# Shaping a nanobody against a CRAL-TRIO domain-containing protein

The target was a CRAL-TRIO domain-containing protein from a viral metagenome.

Target sequence: MNGIIVDKNIMTIDIITLLNLRSNNISDNTIINHISSFLQSINVLIINIGKTLTISKIEKNLSFIKKIAIMFYSFQDLNIKSCKLINTPSSFSSIFKFVKPLLTKNALDVIEFEAAPKSECLF

Starting nanobody, numbered sequentially rather than by an antibody scheme: EVQLVESGGGLVQPGGSLRLSCAASGRTVSDFQMGWFRQAPGQEREFVALISRGDDRTDYSDSAKGRFTISRDNAKNTVYLQMNSLKPEDTGVYFCAAAQNILNFRIYWGQGTQVTVSS

The two are predicted to dock like this:
């Protein structure tokens, strides 16, 4: 899948490429299922945010970004030991700092399963 | 379904103080993660401060820490930003923001209030 590269134990996710897949009618569930099929076999996650990502684009895609966050938070056998965000524009950092506490709390409220420890992600 | 109106901006000298207000209508501020952002000309909005839903925990940007204080008055349905020791780099339009939980994951913005810090 374009925007997702798995090399041995390392997964690289390109956020702008994934958002473009959504614009081309690839469903959120298709993308989520593809990522989650590798989560047990990876222990390094690299998330390429993209320098051109704007607050407007983030807002238009918040529901998808939320689904991604919930997937990682709720994954029971997660072996991720390192998570790096690269190419982070100030717009992403500002929005993320504001919404991060909601994502954690909302995931617990919606899923209603055993609380998983937060991943070793830089989030 | 929540409307946010900022006020309290103005012209102030370096070292001065301002208190911004964000009056909410339609919904109560206690249902939301509330925050302040600012935007300098030609730049993207940047995070300034937040006050969390339910437990009133606060967090600040590095540039705001120690100088700005966010607070919430549920009885007045209003969020405040007390800004002290203002610097010219604090100049910009200040926006109030509200966000809800996962089921209503949207960011609501006010129209902004201008803060100008110059000698």
């Amino acid at each position: 899948m374009n925007g997702i590269i798995v090399d041995k134990n390392i997964m690289t996710i390109d956020i702008i490429t994934l958002l473009n897949l959504r614009s081309n009618n690839i469903s959120d569930n298709t993308i989520i299922n593809h990522i989650s099929s590798f989560l047990q076999s990876i222990n390094v996650l690299i998330i390429n945010i993209g320098k051109t990502l704007t607050i407007s684009k983030i807002e238009k895609n918040l529901s998808f970004i939320k689904k991604i966050a919930i997937m990682f938070y709720s994954f029971q056998d997660l072996n991720i030991k390192s998570c790096k965000l690269i190419n982070t524009p100030s717009s992403f950092s500002s929005i993320f700092k504001f919404v991060k506490p909601l994502l954690t709390k909302n995931a617990l409220d919606v899923i209603e399963f055993e609380a998983a420890p937060k991943s070793e992600c830089l989030f | 379904e929540v409307q946010l109106v900022e006020s309290g901006g103005g012209l102030v000298q370096p070292g001065g103080s301002l208190r911004l207000s964000c009056a909410a209508s339609g919904r109560t501020v206690s249902d939301f993660q509330m925050g302040w952002f600012r935007q300098a000309p030609g730049q993207e909005r940047e995070f300034v401060a937040l006050i969390s839903r339910g437990d009133d925990r606060t967090d600040y940007s590095d540039s705001a820490k120690g100088r700005f204080t966010i607070s919430r008055d549920n009885a007045k349905n209003t969020v405040y930003l007390q800004m002290n020791s203002l610097k010219p780099e604090d100049t910009g339009v200040y926006f109030c923001a509200a966000a809800q939980n996962i089921l209503n994951f949207r960011i609501y913005w006010g129209q902004g209030t201008q803060v100008t810090v110059s000698s």

Every structure and outcome here reflects a computer prediction of the interface, not a laboratory measurement.

## Around the target's F98 and L62

We began with L to K at position 50, in the binder's CDR2, where the leucine lay against the target's F98. The replacement was predicted to weaken binding. The variant could not be placed reliably, probably because a charge suited that aromatic ring poorly, and the starting design remained the current lead.

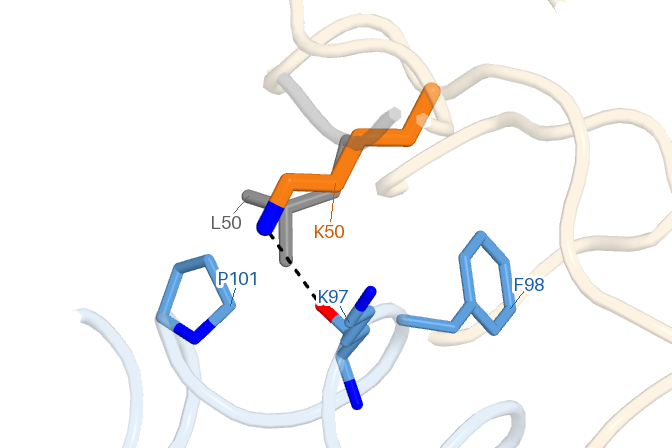
L to K at position 50, with the old side chain gray, the new one orange, and the target's K97, F98 and P101 blue. The close-ups each come from a single predicted structure, whose polar contacts are dashed; only those that persist from model to model count as bonds in the text.

Round two paired M to D at position 34, in CDR1, with F to W at position 105, in CDR3. The methionine had grazed the target's F98, while the phenylalanine had rested on its L62 and V99. Predicted binding was about the same, so neither was kept. The aspartate stayed marginal, and the larger tryptophan reached the target's L62, I65, K66 and A69 but left V99, perhaps an even trade.

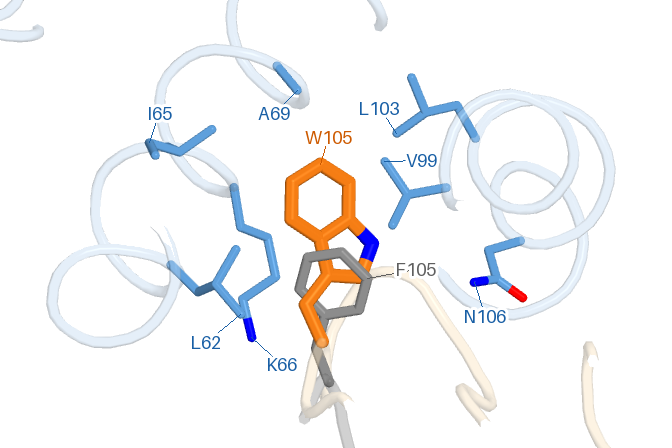
F to W at position 105, among the target's L62, I65, K66, A69 and V99.

Next came G to K at position 35 and N to L at position 101. The glycine had only brushed the target's F98, and the asparagine its L102 and N106. This pair came out far behind in the prediction, with no dependable bound structure. A long, charged side chain beside F98 was a plausible cause, though neither replacement was tested alone.

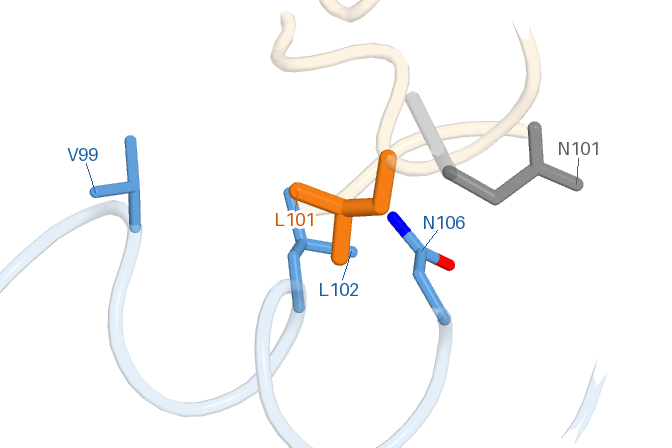
N to L at position 101, laid onto the earlier pose near the target's V99, L102 and N106.

Round four tried R to K at position 53 and L to I at position 103, where the binder skimmed the target's K105 and K66, respectively. The prediction hardly moved, and the current lead stood. The lysine found no lasting partner and the isoleucine still skimmed K66, as one might expect of conservative changes at the rim.

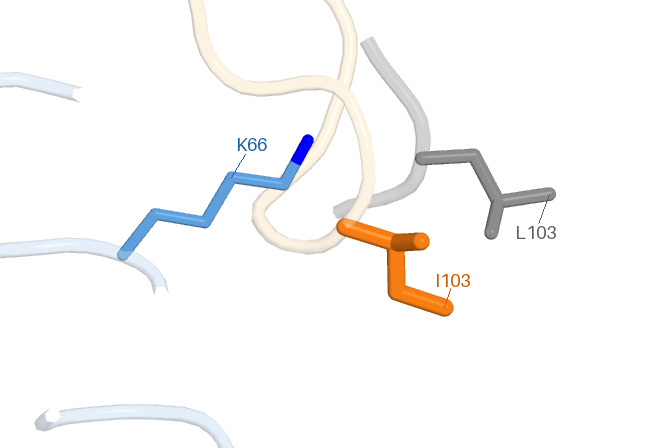
L to I at position 103 beside the target's K66, with the old binder laid onto the new pose.

## CDR3 along the target's helices

In round five, F to Y at position 105 accompanied I to K at position 107. The phenylalanine had covered the target's L62 and V99, and the isoleucine its I95. The result was a far poorer predicted binder. No trustworthy arrangement emerged, possibly because both replacements brought polar groups onto a greasy surface.

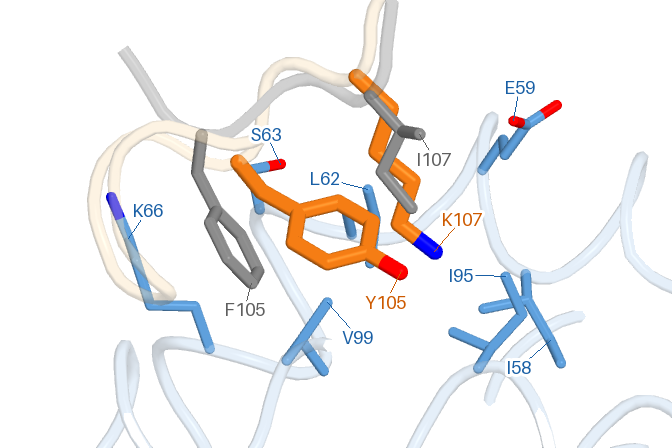
F to Y at position 105 and I to K at position 107, laid onto the earlier pose by the target's E59, L62, I95 and V99.

Round six made I to Y at position 102 and L to D at position 103. Both old residues had lightly touched the target's K66, the isoleucine also its N106. The variant came out level in the prediction and was set aside. Neither new side chain held a steady contact, suggesting that this stretch of loop mostly faced solvent in that pose.

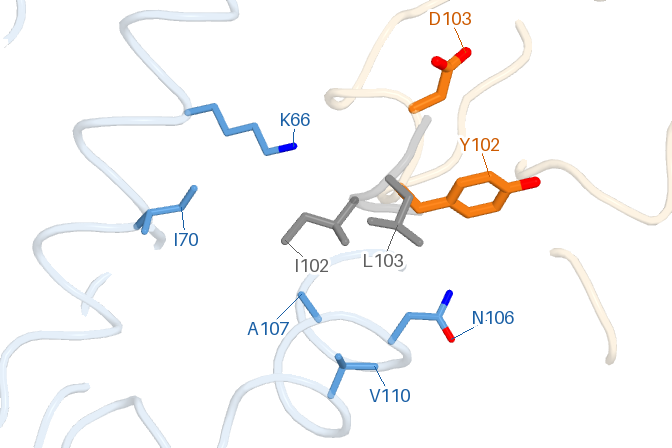
I to Y at position 102 and L to D at position 103, near the target's K66, I70 and N106.

Then came F to L at position 105, again with I to K at position 107, replacing the residues that met the target's L62, V99 and I95. This design was predicted to bind far more weakly, and its placement was uncertain. Since leucine kept position 105 hydrophobic, suspicion fell on the lysine shared with round five, although it was never isolated.

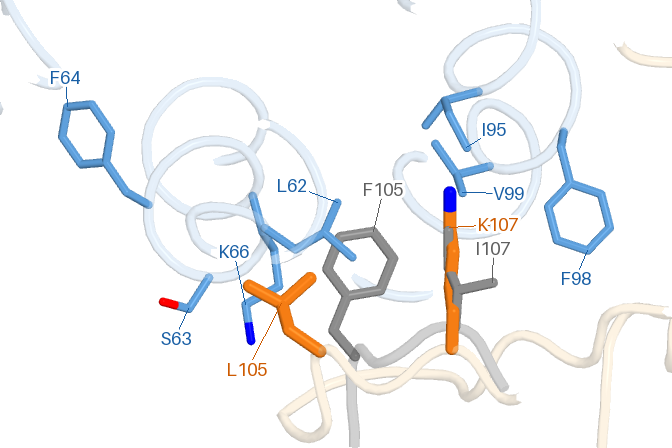
F to L at position 105 and I to K at position 107, laid onto the earlier pose by the target's L62, I95, F98 and V99.

## The target's stretch from S94 to K105

Round eight brought Q to I at position 33 and M to I at position 34. The glutamine had leaned on the target's F98 and L102 and hydrogen-bonded to the F98 backbone; the methionine had scarcely reached F98. Together they were predicted to strengthen binding, and the variant became the current lead. The binder's I33 gave up the hydrogen bond but added the target's P101 to its contacts, while I34 stayed peripheral. The binder's F105 also gained the target's L102, so broader nonpolar contact may have helped.

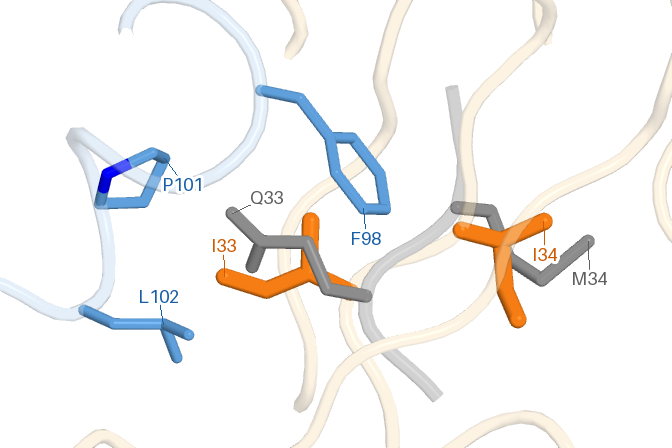
Q to I at position 33 and M to I at position 34, with the target's F98, P101 and L102.

Onto that design went A to V at position 99 and I to Y at position 102. The alanine had sat against the target's F98, and the isoleucine by now against its L102. The pair came out ahead in the prediction and was carried forward. The valine spanned the target's F98, P101 and L102. The tyrosine lay along its L102, T104 and K105, using its own backbone to hydrogen-bond with K66 and the backbone of P101.

The whole binder shifted too, its F37 moving from the target's S94 and I95 to I55. The same tyrosine had found no partner in round six, so its fit probably depended on its neighbours.

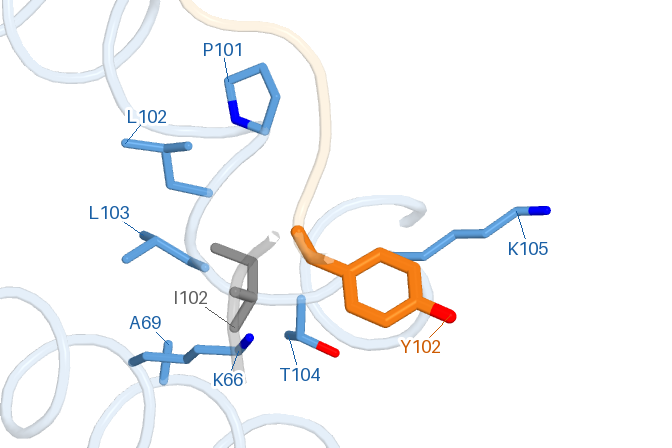
I to Y at position 102, among the target's K66, P101, L102, T104 and K105.

Round ten combined G to E at position 35 with D to S at position 59. The glycine had just reached the target's F98, while the aspartate had formed a hydrogen bond with its S94 and a salt bridge with K97. The combination was predicted to diminish binding sharply, and gave no reliable complex. Losing those polar links might have mattered, but as in round three, a bulky, charged residue had also been placed beside F98.

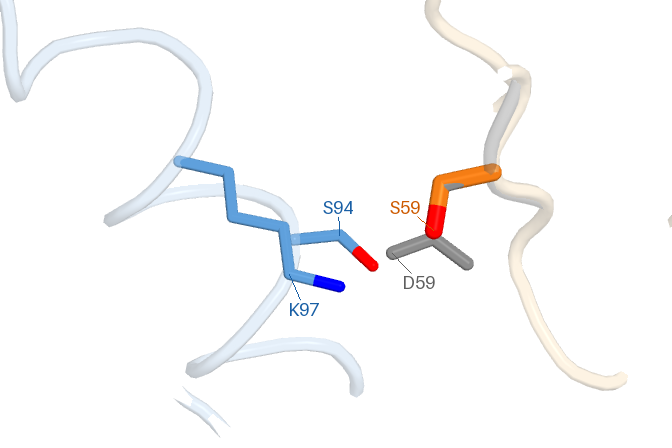
D to S at position 59, laid onto the earlier pose beside the target's S94 and K97.

## CDR3 near the target's K66, and CDR1 near its P101

Round eleven was a single replacement, F to N at position 105, whose ring now only grazed the target's L62 and K66. It gave a better predicted binder, which took over as the current lead. The asparagine made only faint contact with the target's L62, K66 and L102, so contacts did not explain the gain. Perhaps a small polar residue suited a site that had become more exposed.

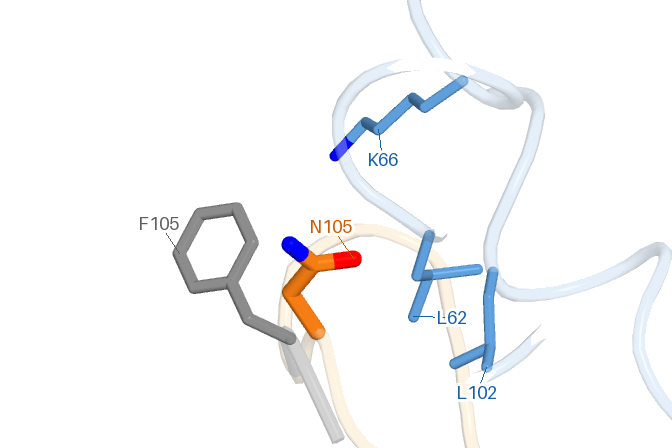
F to N at position 105, near the target's L62, K66 and L102.

We then saw I to N at position 33, where isoleucine had pressed on the target's F98 and P101. Predicted binding held steady, and the isoleucine stayed. The asparagine kept contact with F98 and hydrogen-bonded to the target's backbone at K97 and F98, which may have offset the lost packing.

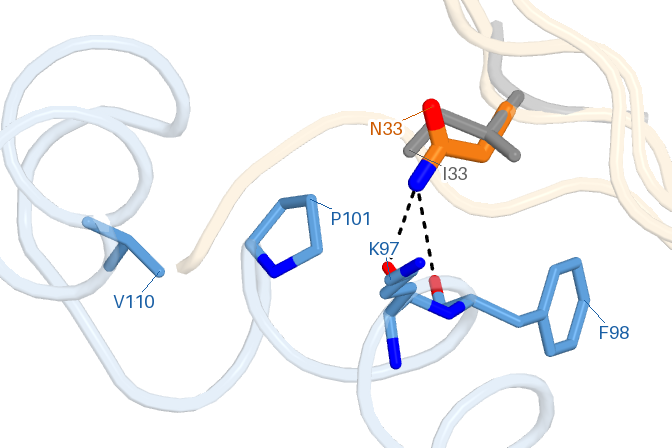
I to N at position 33, with the target's K97, F98 and P101.

## The rim of the interface

Round thirteen tested R to K at position 53 alone, the arginine now brushing the target's P101. It made no real difference to the prediction and was not kept. The lysine had no persistent contact, again suggesting that this position contributed little.

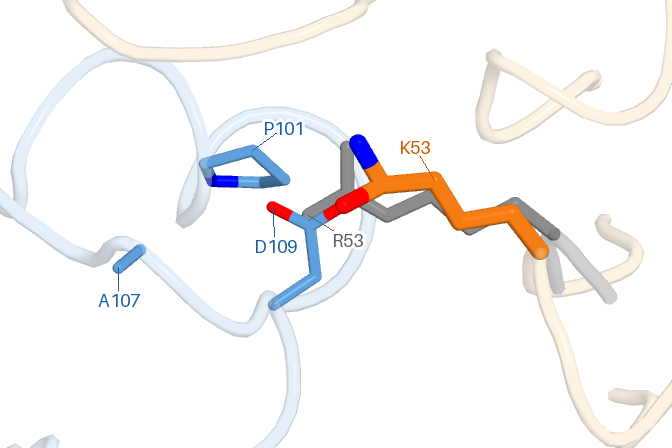
R to K at position 53, near the target's P101, A107 and D109.

Round fourteen joined R to I at position 57 with R to P at position 106. The first arginine had no regular partner, and the second had lightly met the target's L62 and L102. The variant was predicted to bind much more weakly. Neither new residue made substantial contact, but the pose shifted: the binder's F47 lost the target's S91 and I95, and its D59 lost the hydrogen bond to S94, though some earlier contacts returned. Proline may have distorted CDR3, but the two replacements were not separated.

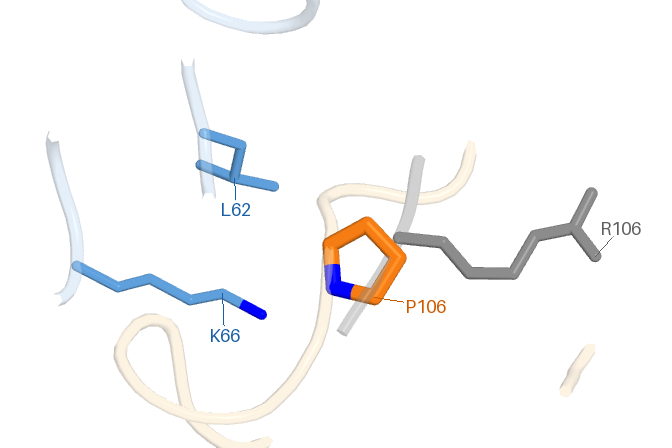
R to P at position 106, near the target's L62 and K66.

## CDR1 and CDR2 around the target's K97 and F98

In round fifteen, I to N at position 33 came with I to M at position 34. The first isoleucine had covered the target's F98 and P101, while the second had hardly touched F98. The prediction was essentially a tie, leaving the current lead in place. The asparagine repeated its hydrogen bonds to the target's backbone and the methionine stayed marginal, so the choice at position 34 seemed unimportant here.

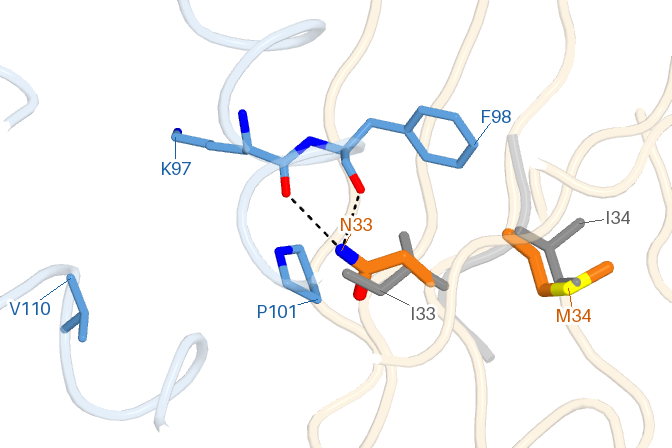
I to N at position 33 and I to M at position 34, with the target's K97, F98 and P101.

Next, R to K at position 53 was paired with D to P at position 59. The arginine had skimmed the target's P101, and the aspartate had bonded with its S94 and K97. Predicted binding was little changed, and neither was adopted. The lysine made no steady contact, and the proline simply rested on S94. The salt bridge thus appeared dispensable, pointing toward position 35 as the likelier trouble in round ten.

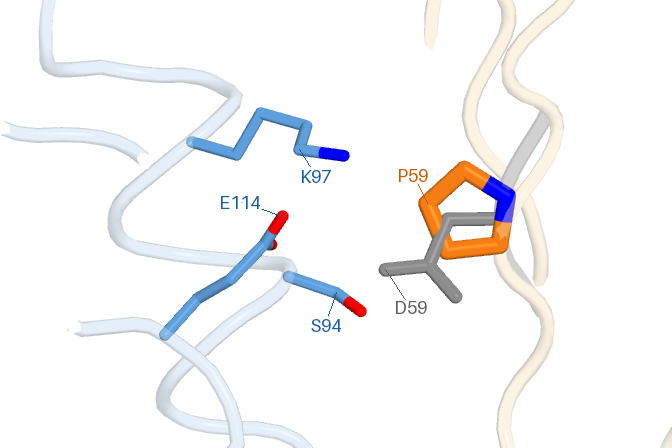
D to P at position 59, with the target's S94, K97 and E114.

Round seventeen made R to N at position 57, where the arginine had no lasting contact. This variant ran even with the current lead in the prediction and was dropped. The asparagine was equally unengaged, which suggested that losing this arginine was not in itself the problem in round fourteen.

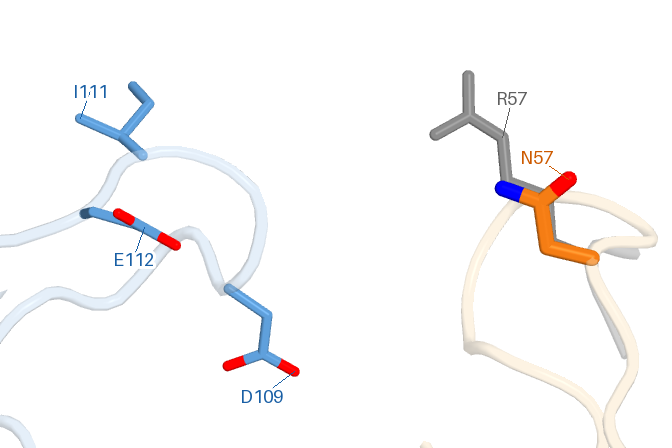
R to N at position 57, with the target's D109, I111 and E112.

Round eighteen tried G to P at position 35, where glycine had grazed the target's F98. It came out neither ahead nor behind in the prediction, so glycine remained. The compact, uncharged proline settled against F98, but the binder's L50 lost that ring and its I33 lost the target's P101, perhaps cancelling any gain.

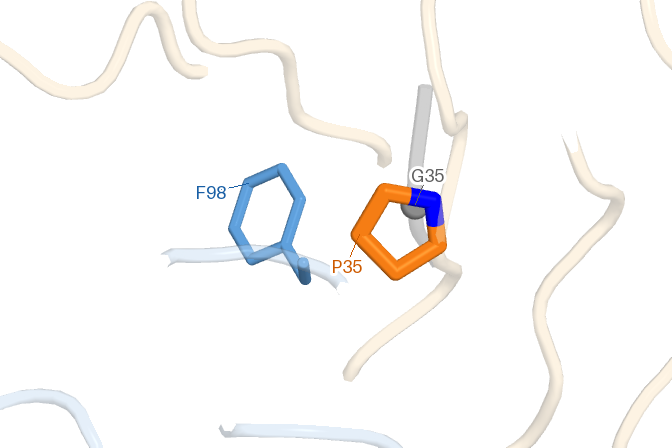
G to P at position 35, beside the target's F98.

## The interface as a whole

The best design was the one from round eleven, a far better predicted binder than the start. It carried Q to I at position 33, M to I at position 34, A to V at position 99, I to Y at position 102 and F to N at position 105.

Its sequence: EVQLVESGGGLVQPGGSLRLSCAASGRTVSDFIIGWFRQAPGQEREFVALISRGDDRTDYSDSAKGRFTISRDNAKNTVYLQMNSLKPEDTGVYFCAAVQNYLNNRIYWGQGTQVTVSS

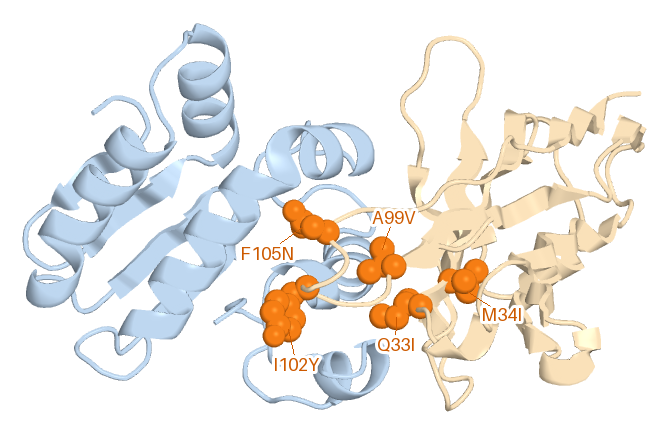
The final complex, with the target pale blue, the binder pale orange and the side chains that differ from the start as orange spheres.

So what did this target want? Above all, the predictions favored a largely nonpolar enclosure for its F98, built from the binder's I33, F37, L50, A97, V99 and I107, though a hydrogen-bonding asparagine served about as well at position 33. In CDR3 they favored valine at 99 together with tyrosine at 102, covering the target's P101, L102, T104 and K105, and in that pose a small polar residue at binder position 105. Framework aromatics, never varied, completed the modelled interface: F47 on the target's S91, S94 and I95, and W109 on its I55 and E59.

Binder positions 34, 53, 57, 59 and 103 each tolerated some change. The predictions argued against charged side chains at positions 35, 50 and 107, next to the hydrophobic patch, and against proline at 106, although among these only the lysine at 50 was tested on its own.